The target is NusB from Alphaproteobacteria, a bacterial transcription antitermination protein.

Target sequence: MSSTAPSKKTQRTSAREAAVQALFQISVTGASPERVIGEFLDRPVTDTSVAHKPQFRRIVTGAAECLTELDATIDPLLGERWSLKRLDTTLLCVLRCAIWELLHASRKAPARVIIAEYLKVAYGFAEDGEIRFANALLDRVARSARVSEFA

Starting binder, a 92-residue minibinder: SRKRERRRKFLQFLHLVLHREPLSAPVREELVKYMAKAKGDPKSVVRELKKFVEKHPEYKKVVKKVLAELFFYVARHMPEEAREVEKLIEEV

Predicted starting complex, target first:
């Protein structure tokens, strides 16, 4: 017997979008990454429930363990106009998740796809200038970390 | 209207989020009264919940958790509101 297909009425949150949300919740509440991850994974099937739960866990766990390294990667790329303190927390969470994937995730997803999907998350709250800034920053990280993808 | 329907769905979302939290019935009822004053406007919801936290500082973490979920709902469904909502949440 074939398995039941997911309901078309329920739009789940992608692993990447959910990871940004989880890092934001960790930042705002100070709760442990493990507690926040568990709460996201236990959500009932709604538009806030997580699609692709293993990918979500990998991103949040990885980014949360590497926050100092990730911020040290971001900081020199900010230029005079920006500082870590002046970035909106939501945009910083997008950058942290994206950079973690570019540096540390398996190479099955191309850098171009990773960047595009995180910019899609940022489009929900960032201004056009912030999107262009994030794109440029992530492109520089990707070119350094994934040289073979950029001929 | 589309604006009224979006605010109705937003309130339904907030109701579901609040029922996930382990709040006593009297506390939940009071919180709902604060939110009702906002009439489904996301910025007003943040302002009313800030007032609730000022009166009930022991619920600050719970309210901040609700506000974090509210922000991403707003970013997804009401994106024109998202920037100001984030700024207001940071003041809580």
């Amino acid at each position: 017997m074939s398995s039941t297909a997911p309901s078309k009425k329920t739009q789940r949150t992608s692993a990447r979008e959910a990871a940004v949300q989880a890092l934001f919740q960790i930042s705002v509440t100070g709760a442990s990454p493990e507690r926040v991850i568990g709460e996201f994974l236990d959500r009932p099937v709604t538009d806030t429930s997580v699609a692709h739960k293993p990918q979500f866990r990998r991103i949040v766990t990885g980014a949360a363990e590497c926050l100092t390294e990730l911020d040290a990667t971001i900081d020199p790329l900010l230029g005079e106009r920006w500082s870590l303190k002046r970035l909106d927390t939501t945009l910083l969470c997008v950058l942290r998740c994206a950079i973690w994937e570019l540096l540390h995730a398996s190479r099955k997803a191309p850098a171009r796809v990773i960047i595009a999907e995180y910019l899609k998350v940022a489009y929900g709250f960032a201004e056009d200038g912030e999107i262009r800034f994030a794109n440029a920053l992530l492109d520089r990280v990707a070119r350094s970390a994934r040289v073979s993808e950029f001929a | 209207s589309r604006k009224r329907e979006r605010r109705r769905k937003f309130l339904q979302f907030l109701h579901l989020v609040l029922h996930r939290e382990p709040l006593s019935a009297p506390v939940r009822e009071e919180l709902v009264k604060y939110m009702a004053k906002a009439k489904g406007d996301p910025k007003s919801v943040v302002r009313e919940l800030k007032k609730f936290v000022e009166k009930h500082p022991e619920y600050k973490k719970v309210v901040k958790k609700v506000l974090a979920e509210l922000f991403f709902y707003v970013a997804r469904h009401m994106p024109e509101e998202a920037r100001e909502v984030e700024k207001l949440i940071e003041e809580v």

The site on NusB combines hydrophobic side chains (Phe24, Val28, Phe125) with polar ones (Gln21, Gln25, Thr90). Around them lie the acidic Glu17, Glu39, Asp88, Glu127 and Glu130, and a loop running from Arg43 to Thr46. Every structure here, and every gain, loss or lack of change, is a computational estimate and not a measurement.

## Round 1: K65Q + F71D

Both edits are in binder helix 4, where Lys65 forms a salt bridge with target Glu39 and Phe71 packs against target Phe24, Thr90 and Phe125. Predicted affinity falls sharply, and the edits are dropped. No reliable binding pose emerges. Putting a carboxylate between aromatic rings is probably costly, though the lost lysine charge may contribute too.

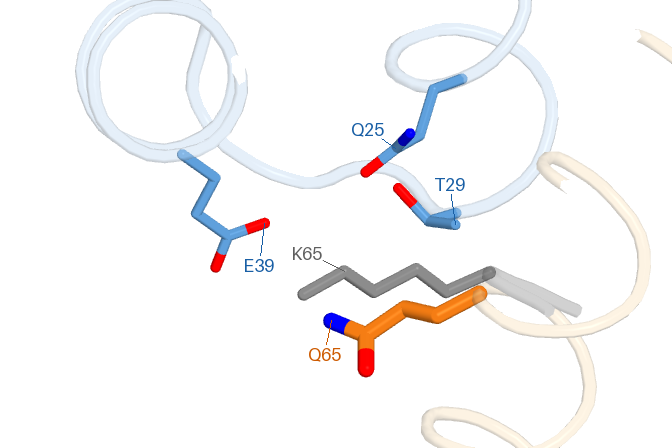
K65Q, overlaid on the parent's pose near target Gln25, Thr29 and Glu39, with the old side chain gray, the new one orange and target residues blue. In every panel, a dashed line is a polar contact in that particular model; some don't hold up in repeat predictions, and the text doesn't count them.

## Round 2: A75V + P79V

Binder Ala75, in helix 4, rests on target Phe125, while Pro79, in helix 5, only grazes target Gly124. The modelled interaction gets weaker, so the parent sequence stays. Both valines pack on Gly124, and position 75 loses Phe125. The extra bulk may fit poorly here, or removing proline may disturb the binder's backbone.

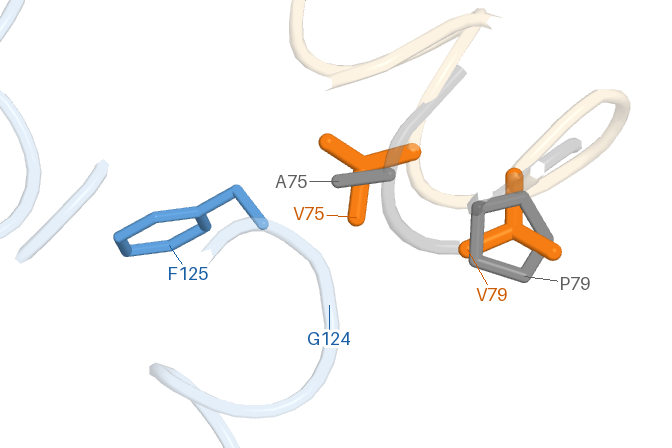
A75V and P79V beside target Gly124 and Phe125.

## Round 3: Y73H + R83K

Binder Tyr73, in helix 4, has no consistent target contact. Arg83, in helix 5, forms salt bridges with target Asp88, Glu127 and Glu130. Predicted binding is greatly improved, and this becomes the parent sequence.

His73 also stays clear of the target. Lys83 keeps the bridges to Asp88 and Glu130 and still packs on Glu127, without pairing with its charge. These contacts don't explain the gain, and either edit could be responsible.

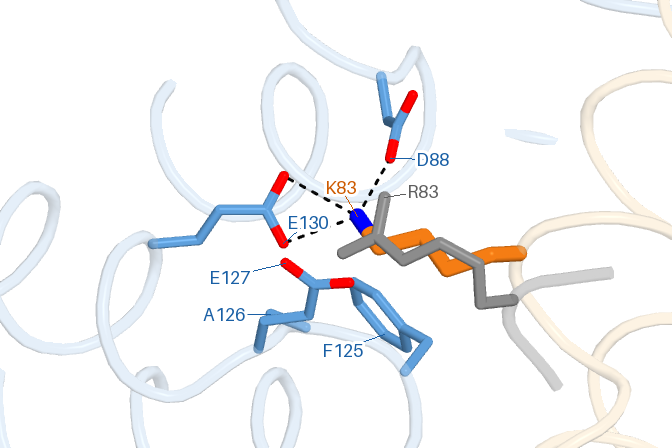
R83K among target Asp88, Glu127 and Glu130.

## Round 4: I89L

Binder Ile89, in helix 5, just brushes target Val28. With leucine there, predicted binding is essentially unchanged, and isoleucine is retained. Leu89 does pack against target Phe24 and Val28, so added contact need not mean added benefit. Either aliphatic shape seems acceptable.

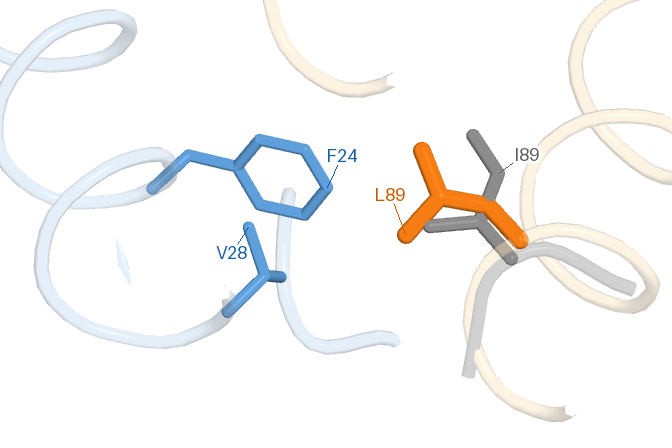
I89L next to target Phe24 and Val28.

## Round 5: A75R + K83R

Binder Ala75 sits against target Phe125, and Lys83 pairs with target Asp88 and Glu130. The combination is computed to be strongly unfavorable and is discarded.

Arg75 gains a salt bridge to target Glu17, a hydrogen bond to the Val121 backbone, and packing on Gly124 and Phe125. Arg83 restores the bridge to target Glu127, but binder Lys64 loses target Val28. The long arginine at 75 may disturb the fit, or reverting 83 may undo the earlier gain.

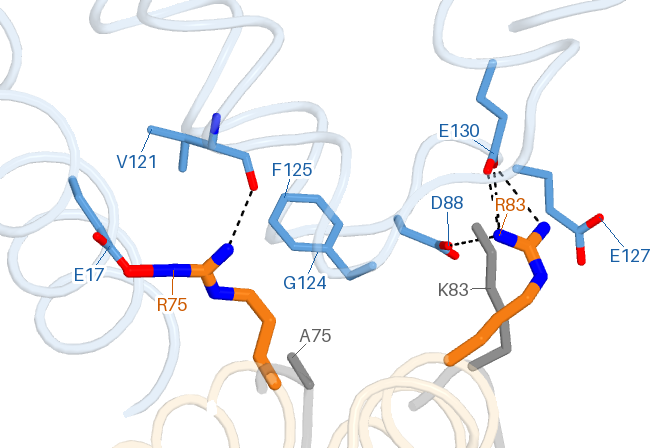
A75R and K83R with target Glu17, Asp88, Phe125, Glu127 and Glu130.

## Round 6: R20D + K65Y

Binder Arg20, in helix 1, hydrogen bonds to target Thr48 and lies near the like-charged Arg43. Binder Lys65 packs on target Gln25 and pairs with Glu39. The modelled interaction gets much weaker, and neither edit is kept.

The binder shifts position, leaving Asp20 in marginal contact with target Arg35 and Tyr65 against Gln25 and Thr29. Any relief of charge repulsion is apparently outweighed, perhaps by losing the hydrogen bond and salt bridge.

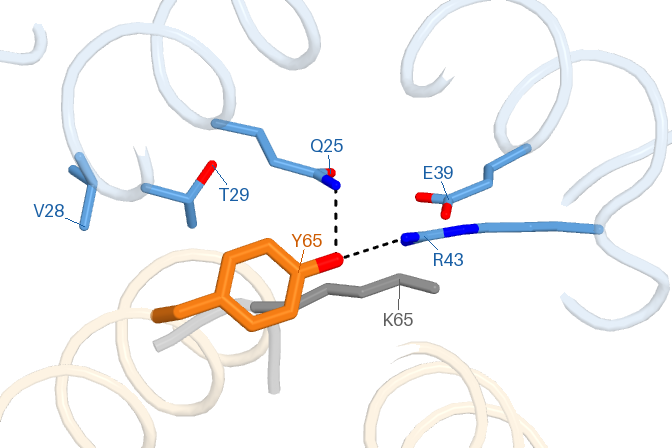
K65Y near target Gln25, Thr29 and Glu39.

## Round 7: A68Y + I89L

Binder Ala68, in helix 4, packs against target Phe24 and Gln25, and Ile89 lightly touches target Val28. Predicted affinity falls steeply, so the parent sequence stands. The variant has no dependable pose. Since I89L alone is neutral, the likely cause is tyrosine crowding the spot where alanine meets the target helix.

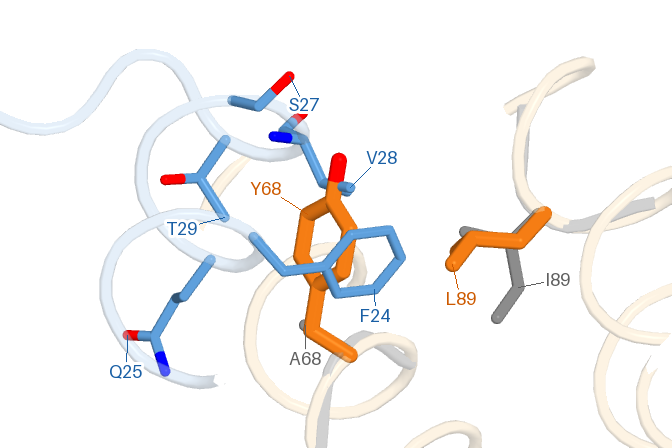
A68Y and I89L, overlaid on the parent's pose near target Phe24, Gln25 and Val28.

## Round 8: F72H

Binder Phe72, in helix 4, lies against target Gln21 and Phe24. This edit is predicted to be highly deleterious and is rejected. The binder no longer settles into a convincing pose. Histidine is aromatic but smaller and more polar, which suggests that this patch needs a large hydrophobic surface.

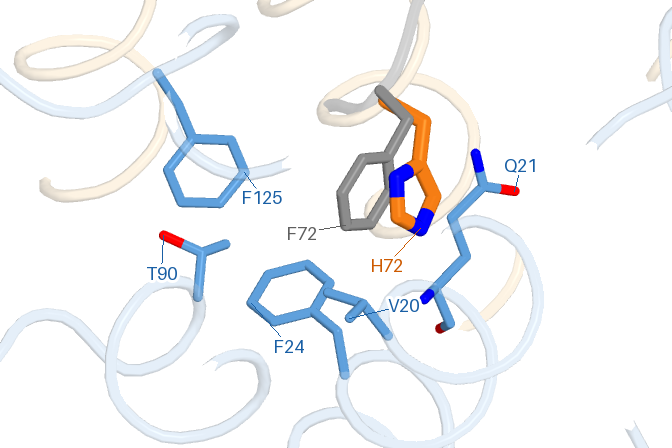
F72H, overlaid on the parent's pose near target Gln21, Phe24 and Phe125.

## Round 9: F72I

Isoleucine now replaces the binder ring that contacts target Gln21 and Phe24. Predicted binding is greatly reduced, and Phe72 stays. Ile72 reaches Gln21 but not Phe24, and binder Glu69 loses its salt bridge to target Arg43. Together with F72H, this implies that the position needs phenylalanine's broad, flat shape as well as its hydrophobicity.

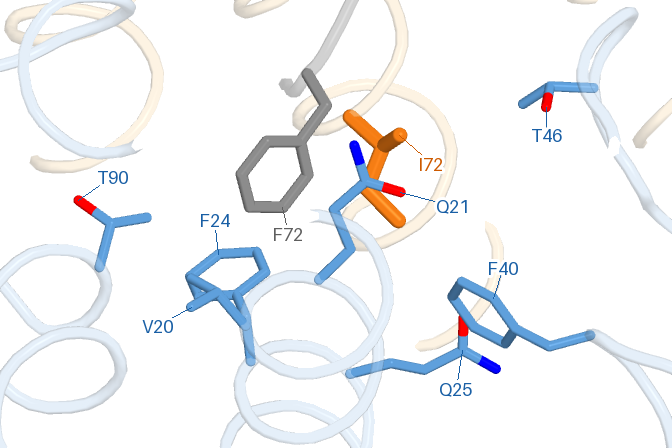
F72I with target Val20, Gln21 and Phe24.

## Round 10: A68Y + K83R

Binder Ala68 contacts target Phe24 and Gln25, while Lys83 bridges to target Asp88 and Glu130. The modelled interaction gets far weaker, and the pair is set aside. Again no pose can be trusted. The starting binder docks with Arg83, so suspicion falls mainly on Tyr68, which round 7 shares.

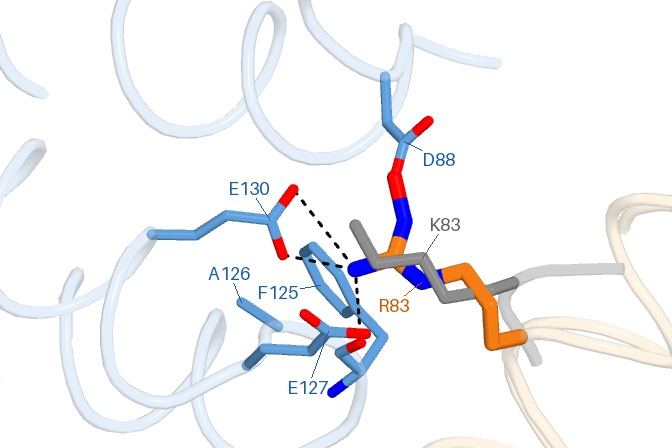
K83R beside target Asp88, Glu127 and Glu130.

## Round 11: K65E + F72N

Binder Lys65 touches target Gln25 and pairs with Glu39, and Phe72 covers target Gln21 and Phe24. Predicted affinity falls a long way, leaving the parent sequence in place. No clear docking arrangement is found. Glu65 would face another acid, and Asn72 removes the hydrophobic ring, so either could plausibly account for it.

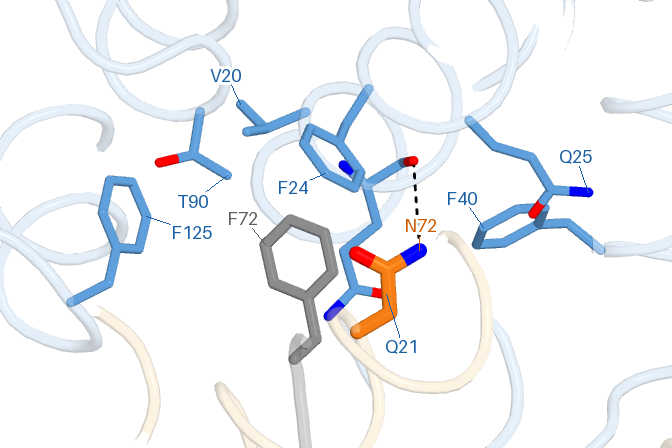
F72N near target Gln21, Phe24 and Phe125.

## Round 12: A68I + A75L

Both binder alanines gain bulk: Ala68, which faces target Phe24 and Gln25, and Ala75, which faces Phe125. The pair is computed to be very unfavorable and is not carried forward.

Ile68 adds target Val28 to its contacts, and Leu75 keeps Phe125. Binder Pro79 and Lys83 pick up packing on target Gly124 and Phe125 respectively, but binder Glu86 stops packing on target Thr90. One or both larger side chains may keep the helices from seating properly.

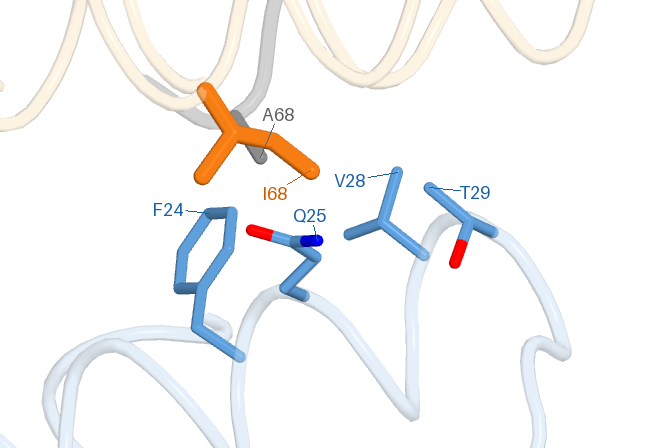
A68I against target Phe24, Gln25 and Val28.

## Round 13: E90M

Binder Glu90, in helix 5, hydrogen bonds to target Thr89, and in the starting model it also lies near target Asp88. The edit is predicted to be beneficial and joins the parent sequence. Met90 makes only glancing contact with target Phe24, Val28 and Thr89. The gain may come from removing a negative charge between an acidic loop and a hydrophobic patch, more than from new packing.

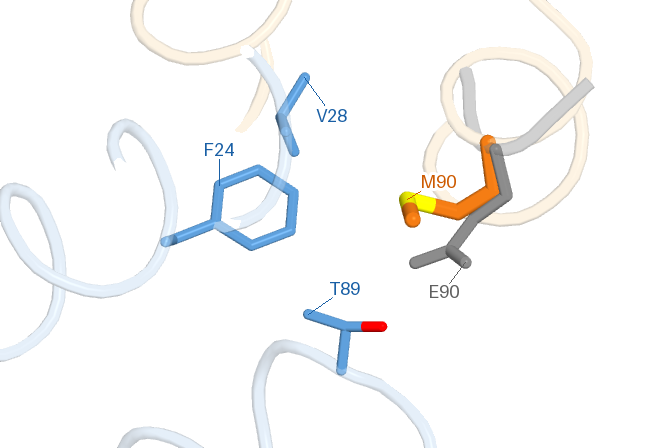
E90M with target Phe24, Val28 and Thr89.

## Round 14: A68S

Binder Ala68, still against target Phe24 and Gln25, gains a hydroxyl. The effect is predicted to be roughly neutral, and alanine remains. Ser68 preserves the packing and adds a hydrogen bond to Gln25, which may only repay the cost of burying a polar group. Set beside tyrosine and isoleucine, serine suggests that small size is what matters here.

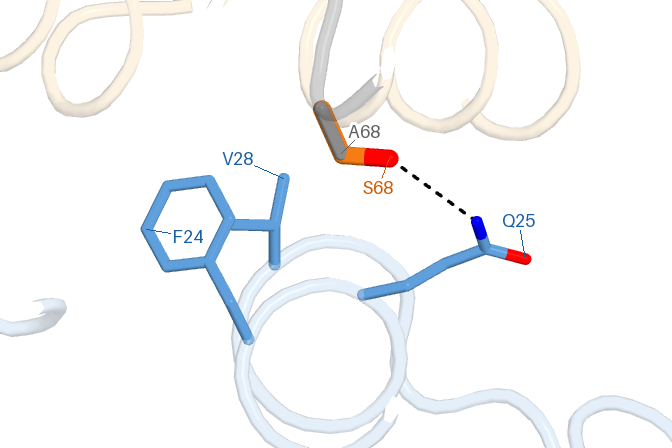
A68S beside target Phe24, Gln25 and Val28.

## Round 15: L16K + E69Q

Binder Leu16, in helix 1, makes no lasting target contact, and Glu69, in helix 4, forms a salt bridge with target Arg43. Predicted affinity rises, and both edits are kept.

Gln69 gives up the bridge and packs on target Val45, which Lys16 just reaches. Binder Phe13 also packs on Val45, and binder Arg20 hydrogen bonds to the backbone of target Arg43 and Pro44, while binder Ala75 loses target Phe125. Closer engagement of the Val45 loop probably explains the gain, though neither edit can be credited alone.

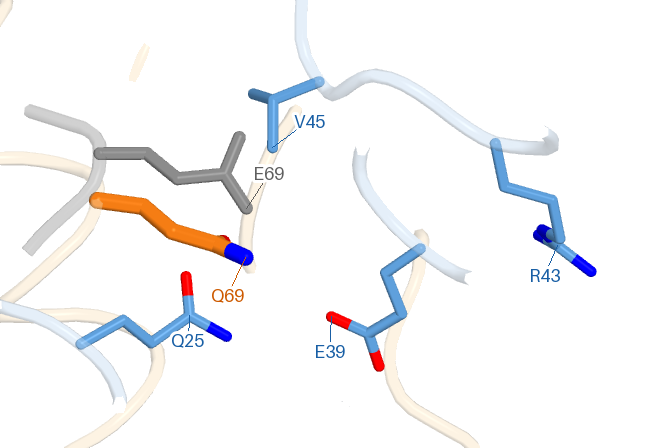
E69Q near target Glu39, Arg43 and Val45.

## What this target wants from a binder

The best design carries L16K + E69Q + Y73H + R83K + E90M. Its predicted binding is greatly improved over the start, and its interface is modelled with confidence.

Final sequence: SRKRERRRKFLQFLHKVLHREPLSAPVREELVKYMAKAKGDPKSVVRELKKFVEKHPEYKKVVKKVLAQLFFHVARHMPEEAKEVEKLIMEV

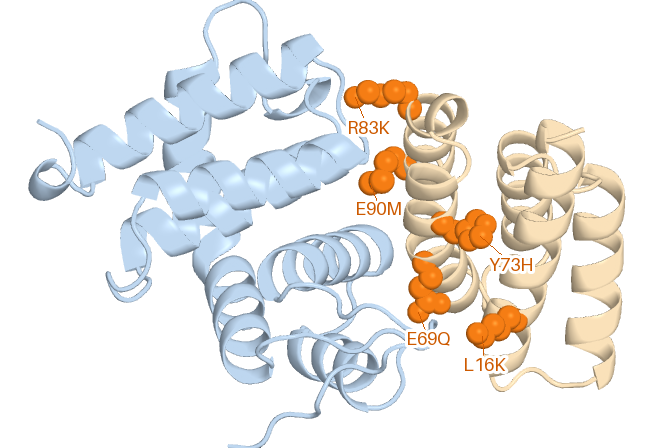
The whole final complex, with the target pale blue, the binder pale orange and side chains that differ from the start as orange spheres.

The predictions favor an aromatic center on binder helix 4, with Phe71 and Phe72 against target Phe24, Thr90 and Phe125. The evidence is firmest for Phe72, where both single replacements sharply reduce predicted binding. Binder position 68 suits alanine or serine. Alanine also looks safest at 75, although larger residues there appear only alongside other edits.

Around that center, the models favor positive binder residues facing target acids: Lys65 at Glu39, Arg76 at Glu17, and Lys83 at Asp88 and Glu130. On helix 5, binder Glu86 hydrogen bonds to target Thr89 and Thr90, and position 90 does better with methionine, which ends up packed on target Val28 and Thr89, than with glutamate. Binder Phe13, Arg20 and the uncharged Gln69 hold the target's Val45 loop.

The predictions argue against bulk at binder positions 68 and 75, smaller or polar replacements for the central phenylalanines, and probably the loss of Lys65's charge. They also caution against judging an edit by its new contacts alone, since several variants gain contacts while their predicted affinity stays level or falls.